Nanobody design against a Paenibacillus coenzyme PQQ synthesis D family protein

The target is a coenzyme PQQ synthesis D family protein from Paenibacillus, or possibly one domain of it. The site spans helices and nearby loops, mixing hydrophobic side chains with several acidic ones. All structures and binding effects here are predicted by computation, and none is measured.

Target sequence: MKYEKNHFVQLRVISGKTYAVHNNDVYLFDEVEEAIWKLIDSDTTEEQIATIISNKYQVPFEEVHQDVREYLTELFHANMIEKVN

Starting nanobody: QVQLQESGGGLVQAGGSLRLSCAVSGISFQYVSLYWYRQAPGKQRELVAIITTSGNTNYADSAKGRFTISRDNTKNTVYLQMDNLKPEDTAVYYCNAQLWRFSYWGQGTQVTVSS

Computed backbone of the complex, before any changes:
């Protein structure tokens, strides 16, 4: 599955913390969530994202892939990202 | 595979000190927040101390002023220095590493404080 960022999501960095702002909602990204967000683009699959995250943090791929898929689904349902065909 | 191994527990007299260690492997240590928990017989597991990736610390009220959490990123190890120990500190102590949704536990080390 491939996703792209919703163009209306704005990132703000306040006191070293990264926030995403969308429709008056504010979401705090932790370290891994920010790293995932930076990797979301229309040419990158969820599997490729999971591979990069698994290598960066040295966490087994199968754990990472399951949780990345779930997280991207949450972002999609929050309208922060959209599916790409 | 991610492994956490506690050590440094044992029997100590009240008023004494112990230093617990937890060696972490199989995960990028610099990115994890680290926690010490303890569980006394017949009680629920309780949080004792936290150290974040940036080195910020927080303590349960029962530990404040007596326990110190620290981390050494060059040795992939988190420590709990326990001073002025009391019989009520008797418990199995567990370390926990947390990164996003990934959570890993050690097997625990027994601390016994005699009166």
């Amino acid at each position: 599955m491939k996703y792209e960022k919703n163009h209306f999501v704005q990132l703000r960095v306040i006191s070293g913390k990264t926030y995403a702002v969308h429709n008056n909602d504010v979401y705090l990204f932790d370290e891994v969530e920010e790293a995932i967000w930076k990797l979301i683009d229309s040419d990158t699959t969820e599997e490729q994202i999971a591979t990069i995250i698994s290598n960066k943090y040295q966490v087994p791929f199968e754990e990472v892939h399951q949780d990345v898929r779930e997280y991207l689904t949450e972002l999609f349902h929050a309208n922060m990202i959209e599916k790409v065909n | 595979q991610v492994q956490l191994q506690e050590s440094g527990g044992g029997l100590v007299q009240a008023g004494g000190s112990l230093r617990l260690s937890c060696a972490v492997s199989g995960i990028s240590f610099q990115y994890v927040s680290l926690y010490w928990y303890r569980q006394a017989p017949g009680k629920q597991r309780e949080l004792v101390a936290i150290i974040t990736t940036s080195g910020n610390t927080n303590y349960a009220d029962s530990a404040k002023g007596r326990f110190t959490i620290s981390r050494d990123n060059t040795k992939n190890t988190v420590y709990l220095q326990m001073d002025n120990l009391k019989p009520e500190d008797t418990a199995v102590y567990y370390c926990n590493a947390q990164l996003w949704r990934f959570s890993y536990w050690g097997q625990g080390t027994q601390v016994t404080v005699s009166s």

Numbering is sequential along each chain, without an antibody scheme. The binder begins by engaging the target through I27, S28 and Y31 in CDR1 and L99, W100, R101, F102 and Y104 in CDR3. Each step mutates the working design, meaning the best binder so far, and is compared with it.

The first step combines S28T and F102Y, and the calculation strongly disfavors the pair. Binder S28 had hydrogen bonded to the backbone of target K56 and Y57, while F102 lay against target V59, E63, V64 and D67. The variant cannot be placed reliably. An added methyl might crowd the backbone contact, or an added hydroxyl might sit poorly beside the valines.

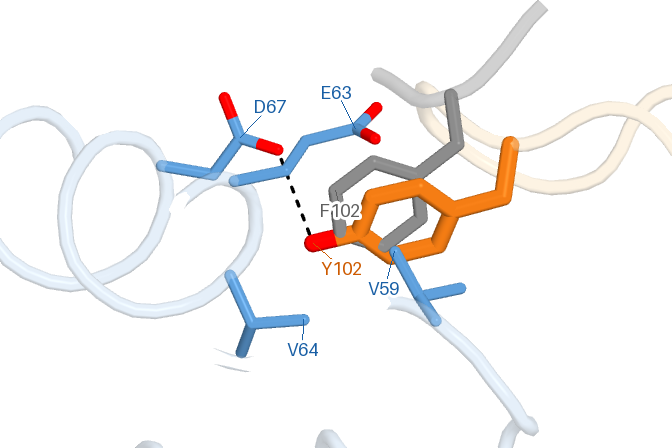
F102Y near target V59, E63, V64 and D67, with the old side chain gray, the new one orange and target residues blue. In every panel, a dashed line is a polar contact in that particular model; the text follows the consensus of the predictions, so the two can differ.

Y31R with W100R is predicted to be severely damaging. Binder Y31 had rested on target E31 and Y57. W100 had touched target V32, I36, D67, V68 and Y71 and hydrogen bonded to E33. No dependable binding mode emerges, suggesting that positive charge cannot replace these rings, even among acidic neighbors.

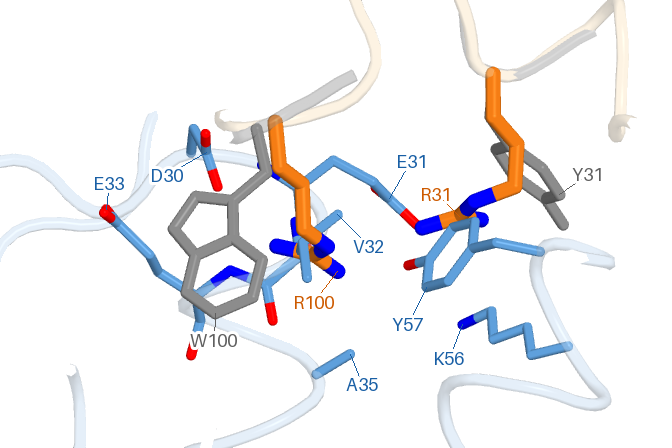
W100R and Y31R overlaid on the earlier pose, near target D30, E31, V32, E33, K56 and Y57.

With Y31M and W100N, the modelled interaction gets much weaker. Placement is again uncertain. Methionine keeps some hydrophobic character and asparagine can donate a hydrogen bond, but neither offers the broad, flat surface that probably suits these positions.

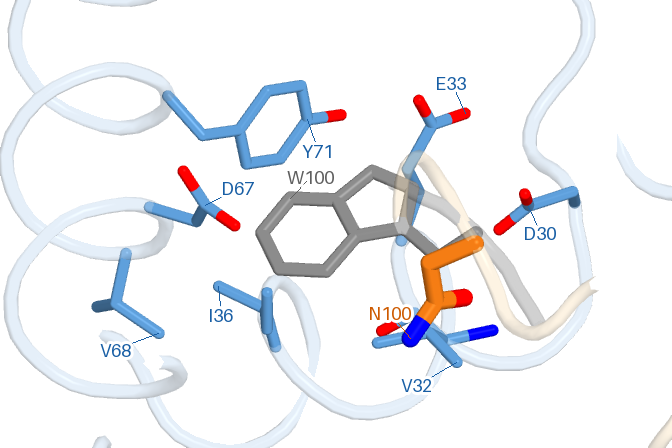
W100N overlaid on the earlier pose, near target V32, E33, I36, V68 and Y71.

Next come S28W and F102Y, which are heavily disfavored by the calculation. The binder finds no convincing orientation. Tryptophan may be too bulky so close to the target backbone at K56 and Y57, although F102Y is shared with the first step and could account for both results.

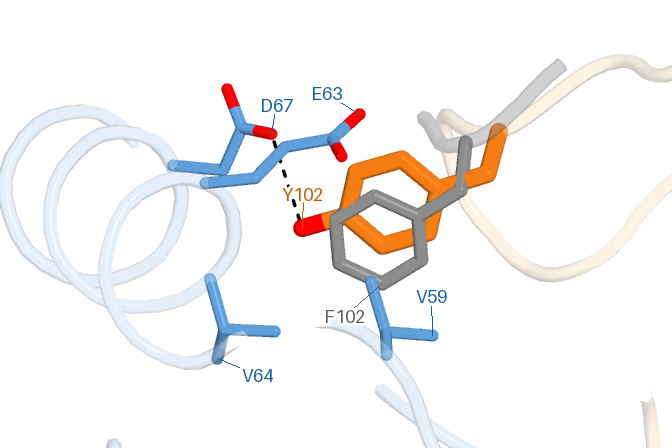
F102Y beside target V59, E63, V64 and D67.

G26P and Y31P together are predicted to be damaging. Binder G26 had only grazed target Q58, and neither proline keeps a consistent contact. Binder I27 leaves target V59, and S28 loses its hydrogen bonds to Y57. The prolines probably distort CDR1, and new contacts from binder R101 to target E70 and from F102 to I53 do not compensate.

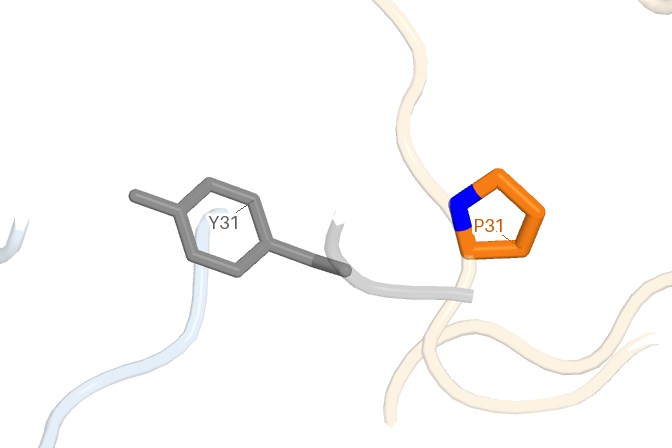
Y31P with the old binder overlaid on the new pose, where no target residue is near enough to draw.

For S28W with L99K, the modelled interaction weakens sharply. Binder L99 had nestled against target V32 and Y57, where a charged lysine is likely unwelcome. The pose is unresolved, however, and crowding by the tryptophan is also plausible.

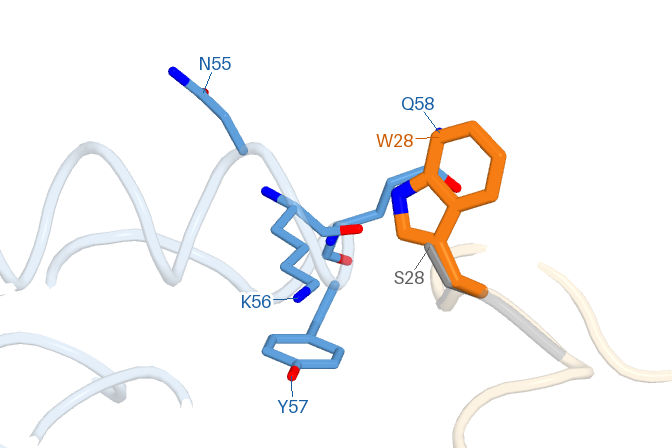
S28W overlaid on the earlier pose, near target N55, K56, Y57 and Q58.

S28G alone is favored by the calculation. The glycine trades serine's contacts with target K56 and Y57 for a backbone-to-backbone hydrogen bond with Q58. Binder V2 reaches target P60, and binder Y31 leaves target E31 while hydrogen bonding to the K56 backbone. The serine hydroxyl appears dispensable, and removing it may let the loop settle more comfortably. S28G enters the working design.

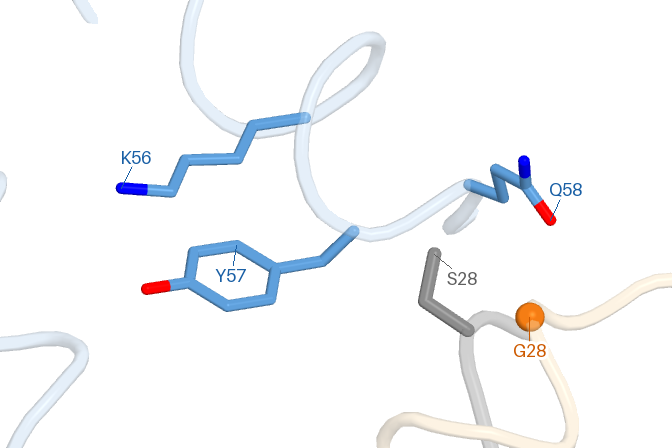
S28G beside target K56, Y57 and Q58.

Under G28A and T52D, the modelled interaction gets stronger. Binder A28 makes a backbone hydrogen bond with target Y57 and fits against Y57 and Q58. Binder Y31 returns to target E31, while its bond to K56 and the contact of binder V2 with target P60 disappear. Position 52, in CDR2, makes no lasting contact before or after. A snugly fitting methyl is a plausible explanation, but neither mutation is isolated. Both are kept.

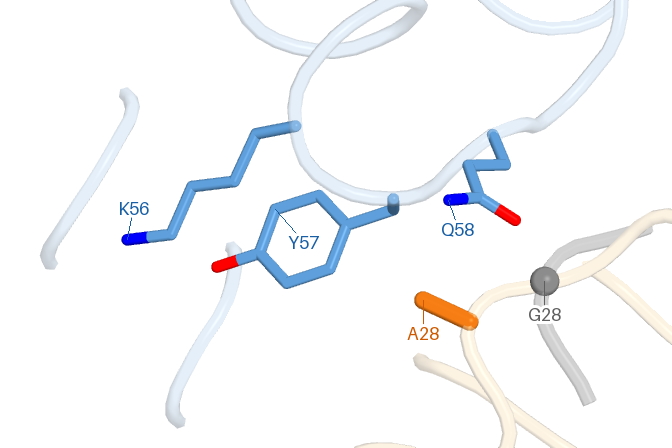
G28A beside target K56, Y57 and Q58.

G26E paired with L99A is predicted to be highly damaging. No trustworthy pose is found. Alanine probably falls short of target V32 and Y57, which leucine reached, while the glutamate removes a flexible glycine and brings negative charge toward an acidic site.

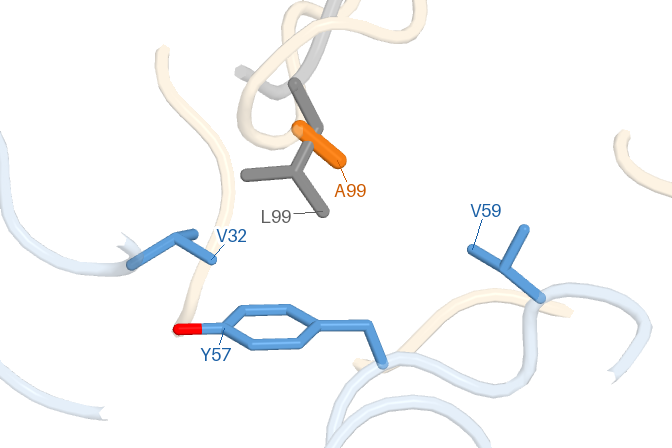
L99A near target V32, Y57 and V59.

The calculation strongly disfavors G26S with L99A. The complex remains poorly defined even with a small, neutral residue at binder position 26. This points toward the shared leucine loss, though both variants also give up the glycine.

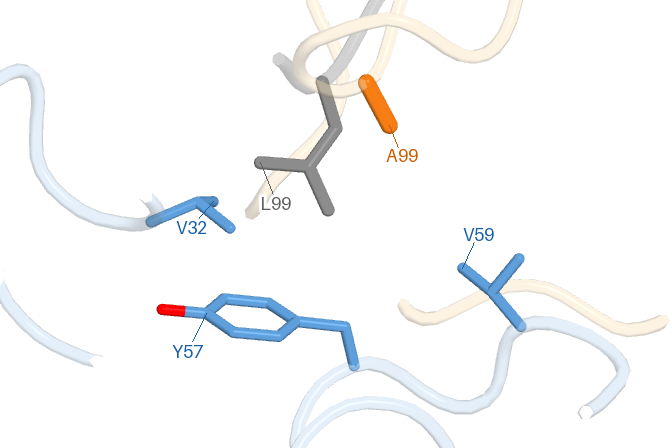
L99A with target V32, Y57 and V59.

I27D on its own makes the modelled interaction much weaker. Binder I27 had leaned on target V59, and aspartate does not hold that contact. Neighboring A28 also loses its hydrogen bond and packing at target Y57 and Q58, while binder R101 picks up a salt bridge to target E70. The isoleucine seems to be a hydrophobic anchor for this stretch of CDR1.

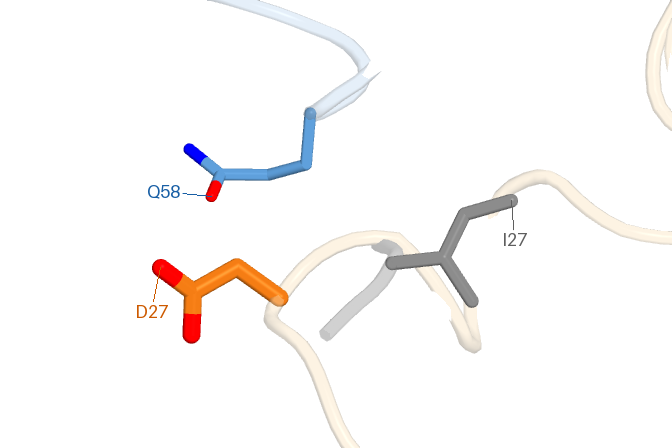
I27D near target Q58, with the old binder overlaid on the new pose.

Y31F is predicted to be tolerated, with essentially no change. Phenylalanine meets target E31 and Y57 just as tyrosine does, implying that the hydroxyl contributes little. The working design retains Y31.

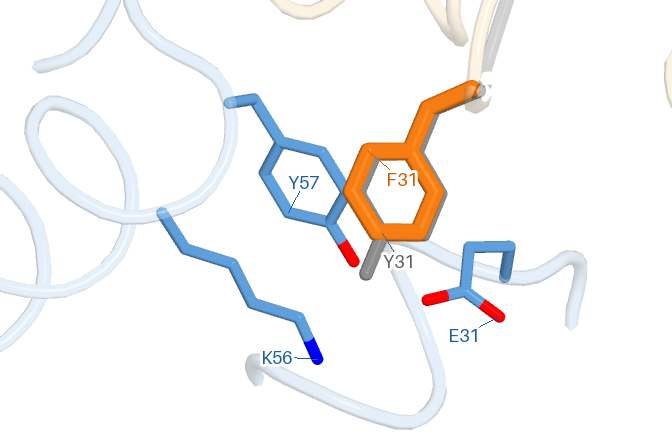
Y31F beside target E31, K56 and Y57.

The pairing of T53S and W100F is strongly disfavored by the calculation. Binder position 53, in CDR2, stays clear of the target. F100 preserves much of the tryptophan's packing but loses target V68 and the hydrogen bond to E33. The smaller ring, which lacks the indole NH donor, is the likelier cause, though it is not tested alone.

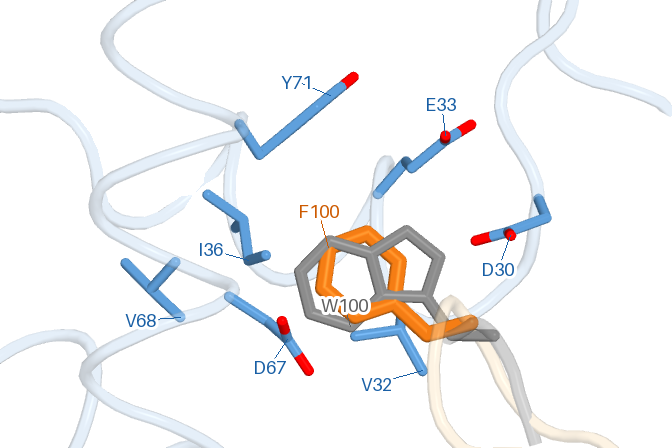
W100F among target V32, E33, I36, D67, V68 and Y71.

Y31W with R101H leaves the modelled interaction far weaker. Binder W31 still touches target E31 and Y57 and adds K56. Binder R101 had lain along target D67 and Y71 and formed a salt bridge with E74, whereas histidine only brushes D67. Losing arginine's reach and charge probably matters, but the larger ring at 31 may also contribute.

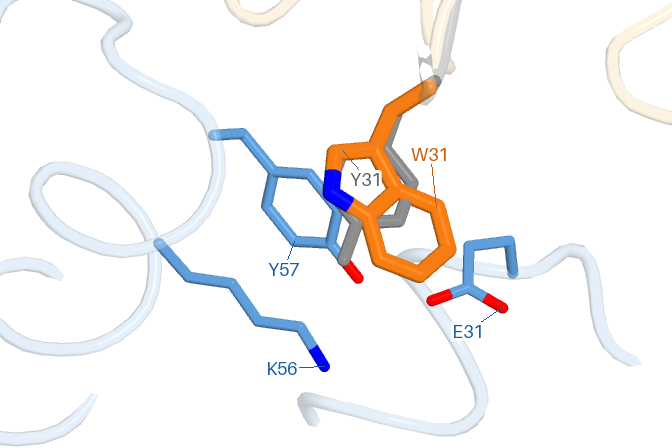
Y31W beside target E31, K56 and Y57.

T53S with F102W is predicted to be advantageous. Binder W102 keeps target V59 and V64, gives up E63, reaches V32 and hydrogen bonds to D67. An indole plausibly suits this spot by covering the valines while offering its NH to the aspartate. Binder S53 makes no regular contact, and its share is unknown. The working design takes both mutations.

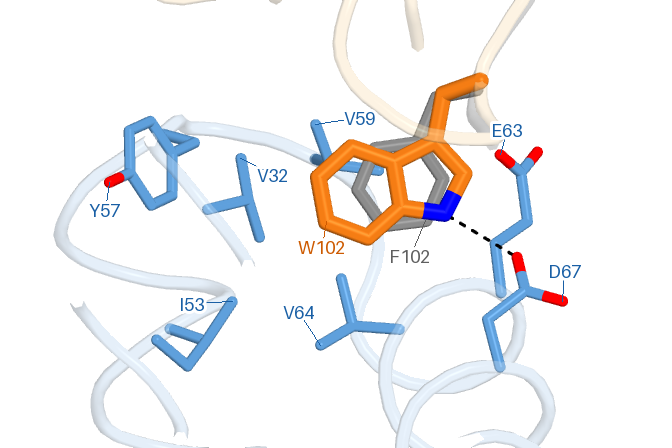
F102W among target V32, I53, Y57, V59, E63, V64 and D67.

G26A and L99G are predicted to do substantial damage. Binder A26 skims target Q58 as glycine did, but G99 no longer holds V32 or Y57, and A28 slips off Q58. Binder W102 gains target I53 and Y57, and R101 pairs with E70. This looks like an interface rearranging around the gap left by leucine.

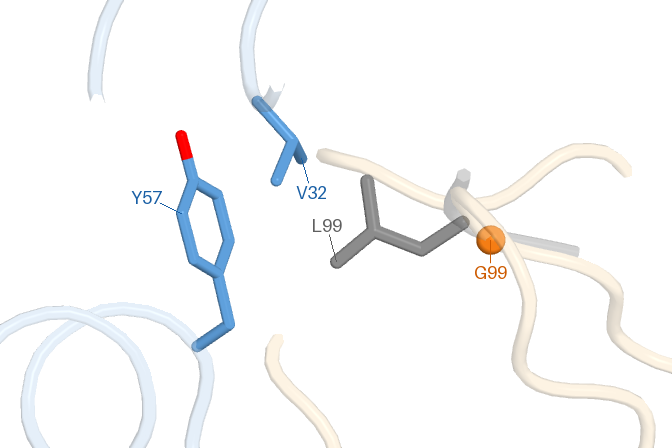
L99G near target V32 and Y57.

With L99Y and Y104E, the modelled interaction gets considerably weaker. Neither new residue stays in contact with the target. Tyrosine may not fit leucine's space by target V32 and Y57, and glutamate would be expected to repel target E63, which binder Y104 had touched and hydrogen bonded to. Binder W102 adds contacts with target Y57 and E63, and R101 with E70, without making up the loss.

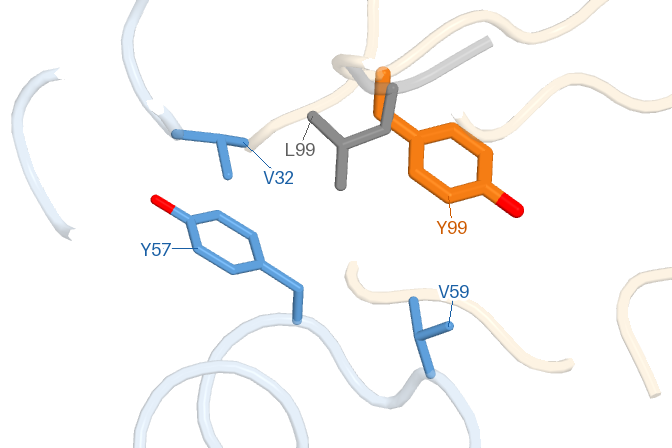
L99Y near target V32, Y57 and V59.

The best design overall carries S28A, T52D, T53S and F102W. The calculation favors it by a wide margin over the start, and its interface is predicted with confidence.

Final nanobody: QVQLQESGGGLVQAGGSLRLSCAVSGIAFQYVSLYWYRQAPGKQRELVAIIDSSGNTNYADSAKGRFTISRDNTKNTVYLQMDNLKPEDTAVYYCNAQLWRWSYWGQGTQVTVSS

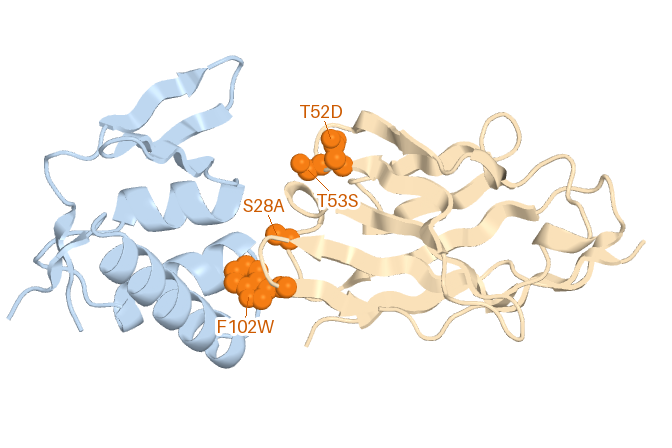
The whole final complex, with the target pale blue, the binder pale orange and side chains that differ from the start as orange spheres.

Against this target, the predictions favor a hydrophobic CDR3 core with polar partners for the surrounding acids. Binder W100 covers target V32, I36, V68 and Y71 and bonds to E33, while W102 covers V32, V59 and V64 and bonds to D67. Leucine at binder position 99 fits target V32 and Y57. The long, positive R101 reaches target E74, and Y104 supplies a hydrogen bond to E63. In CDR1, the predictions favor hydrophobic I27 against target V59, a very small residue at 28 beside the target backbone, and tyrosine or phenylalanine at 31. The contacts establish no role for the CDR2 mutations.

The clearest thing to avoid is aspartate at binder position 27. Evidence from paired mutations also argues against prolines in CDR1, bulk at 28, tyrosine at 102, glutamate at 104, and replacing L99, W100 or R101. A new salt bridge to target E70 is no sign of progress by itself, since it appears only in variants predicted to bind more weakly.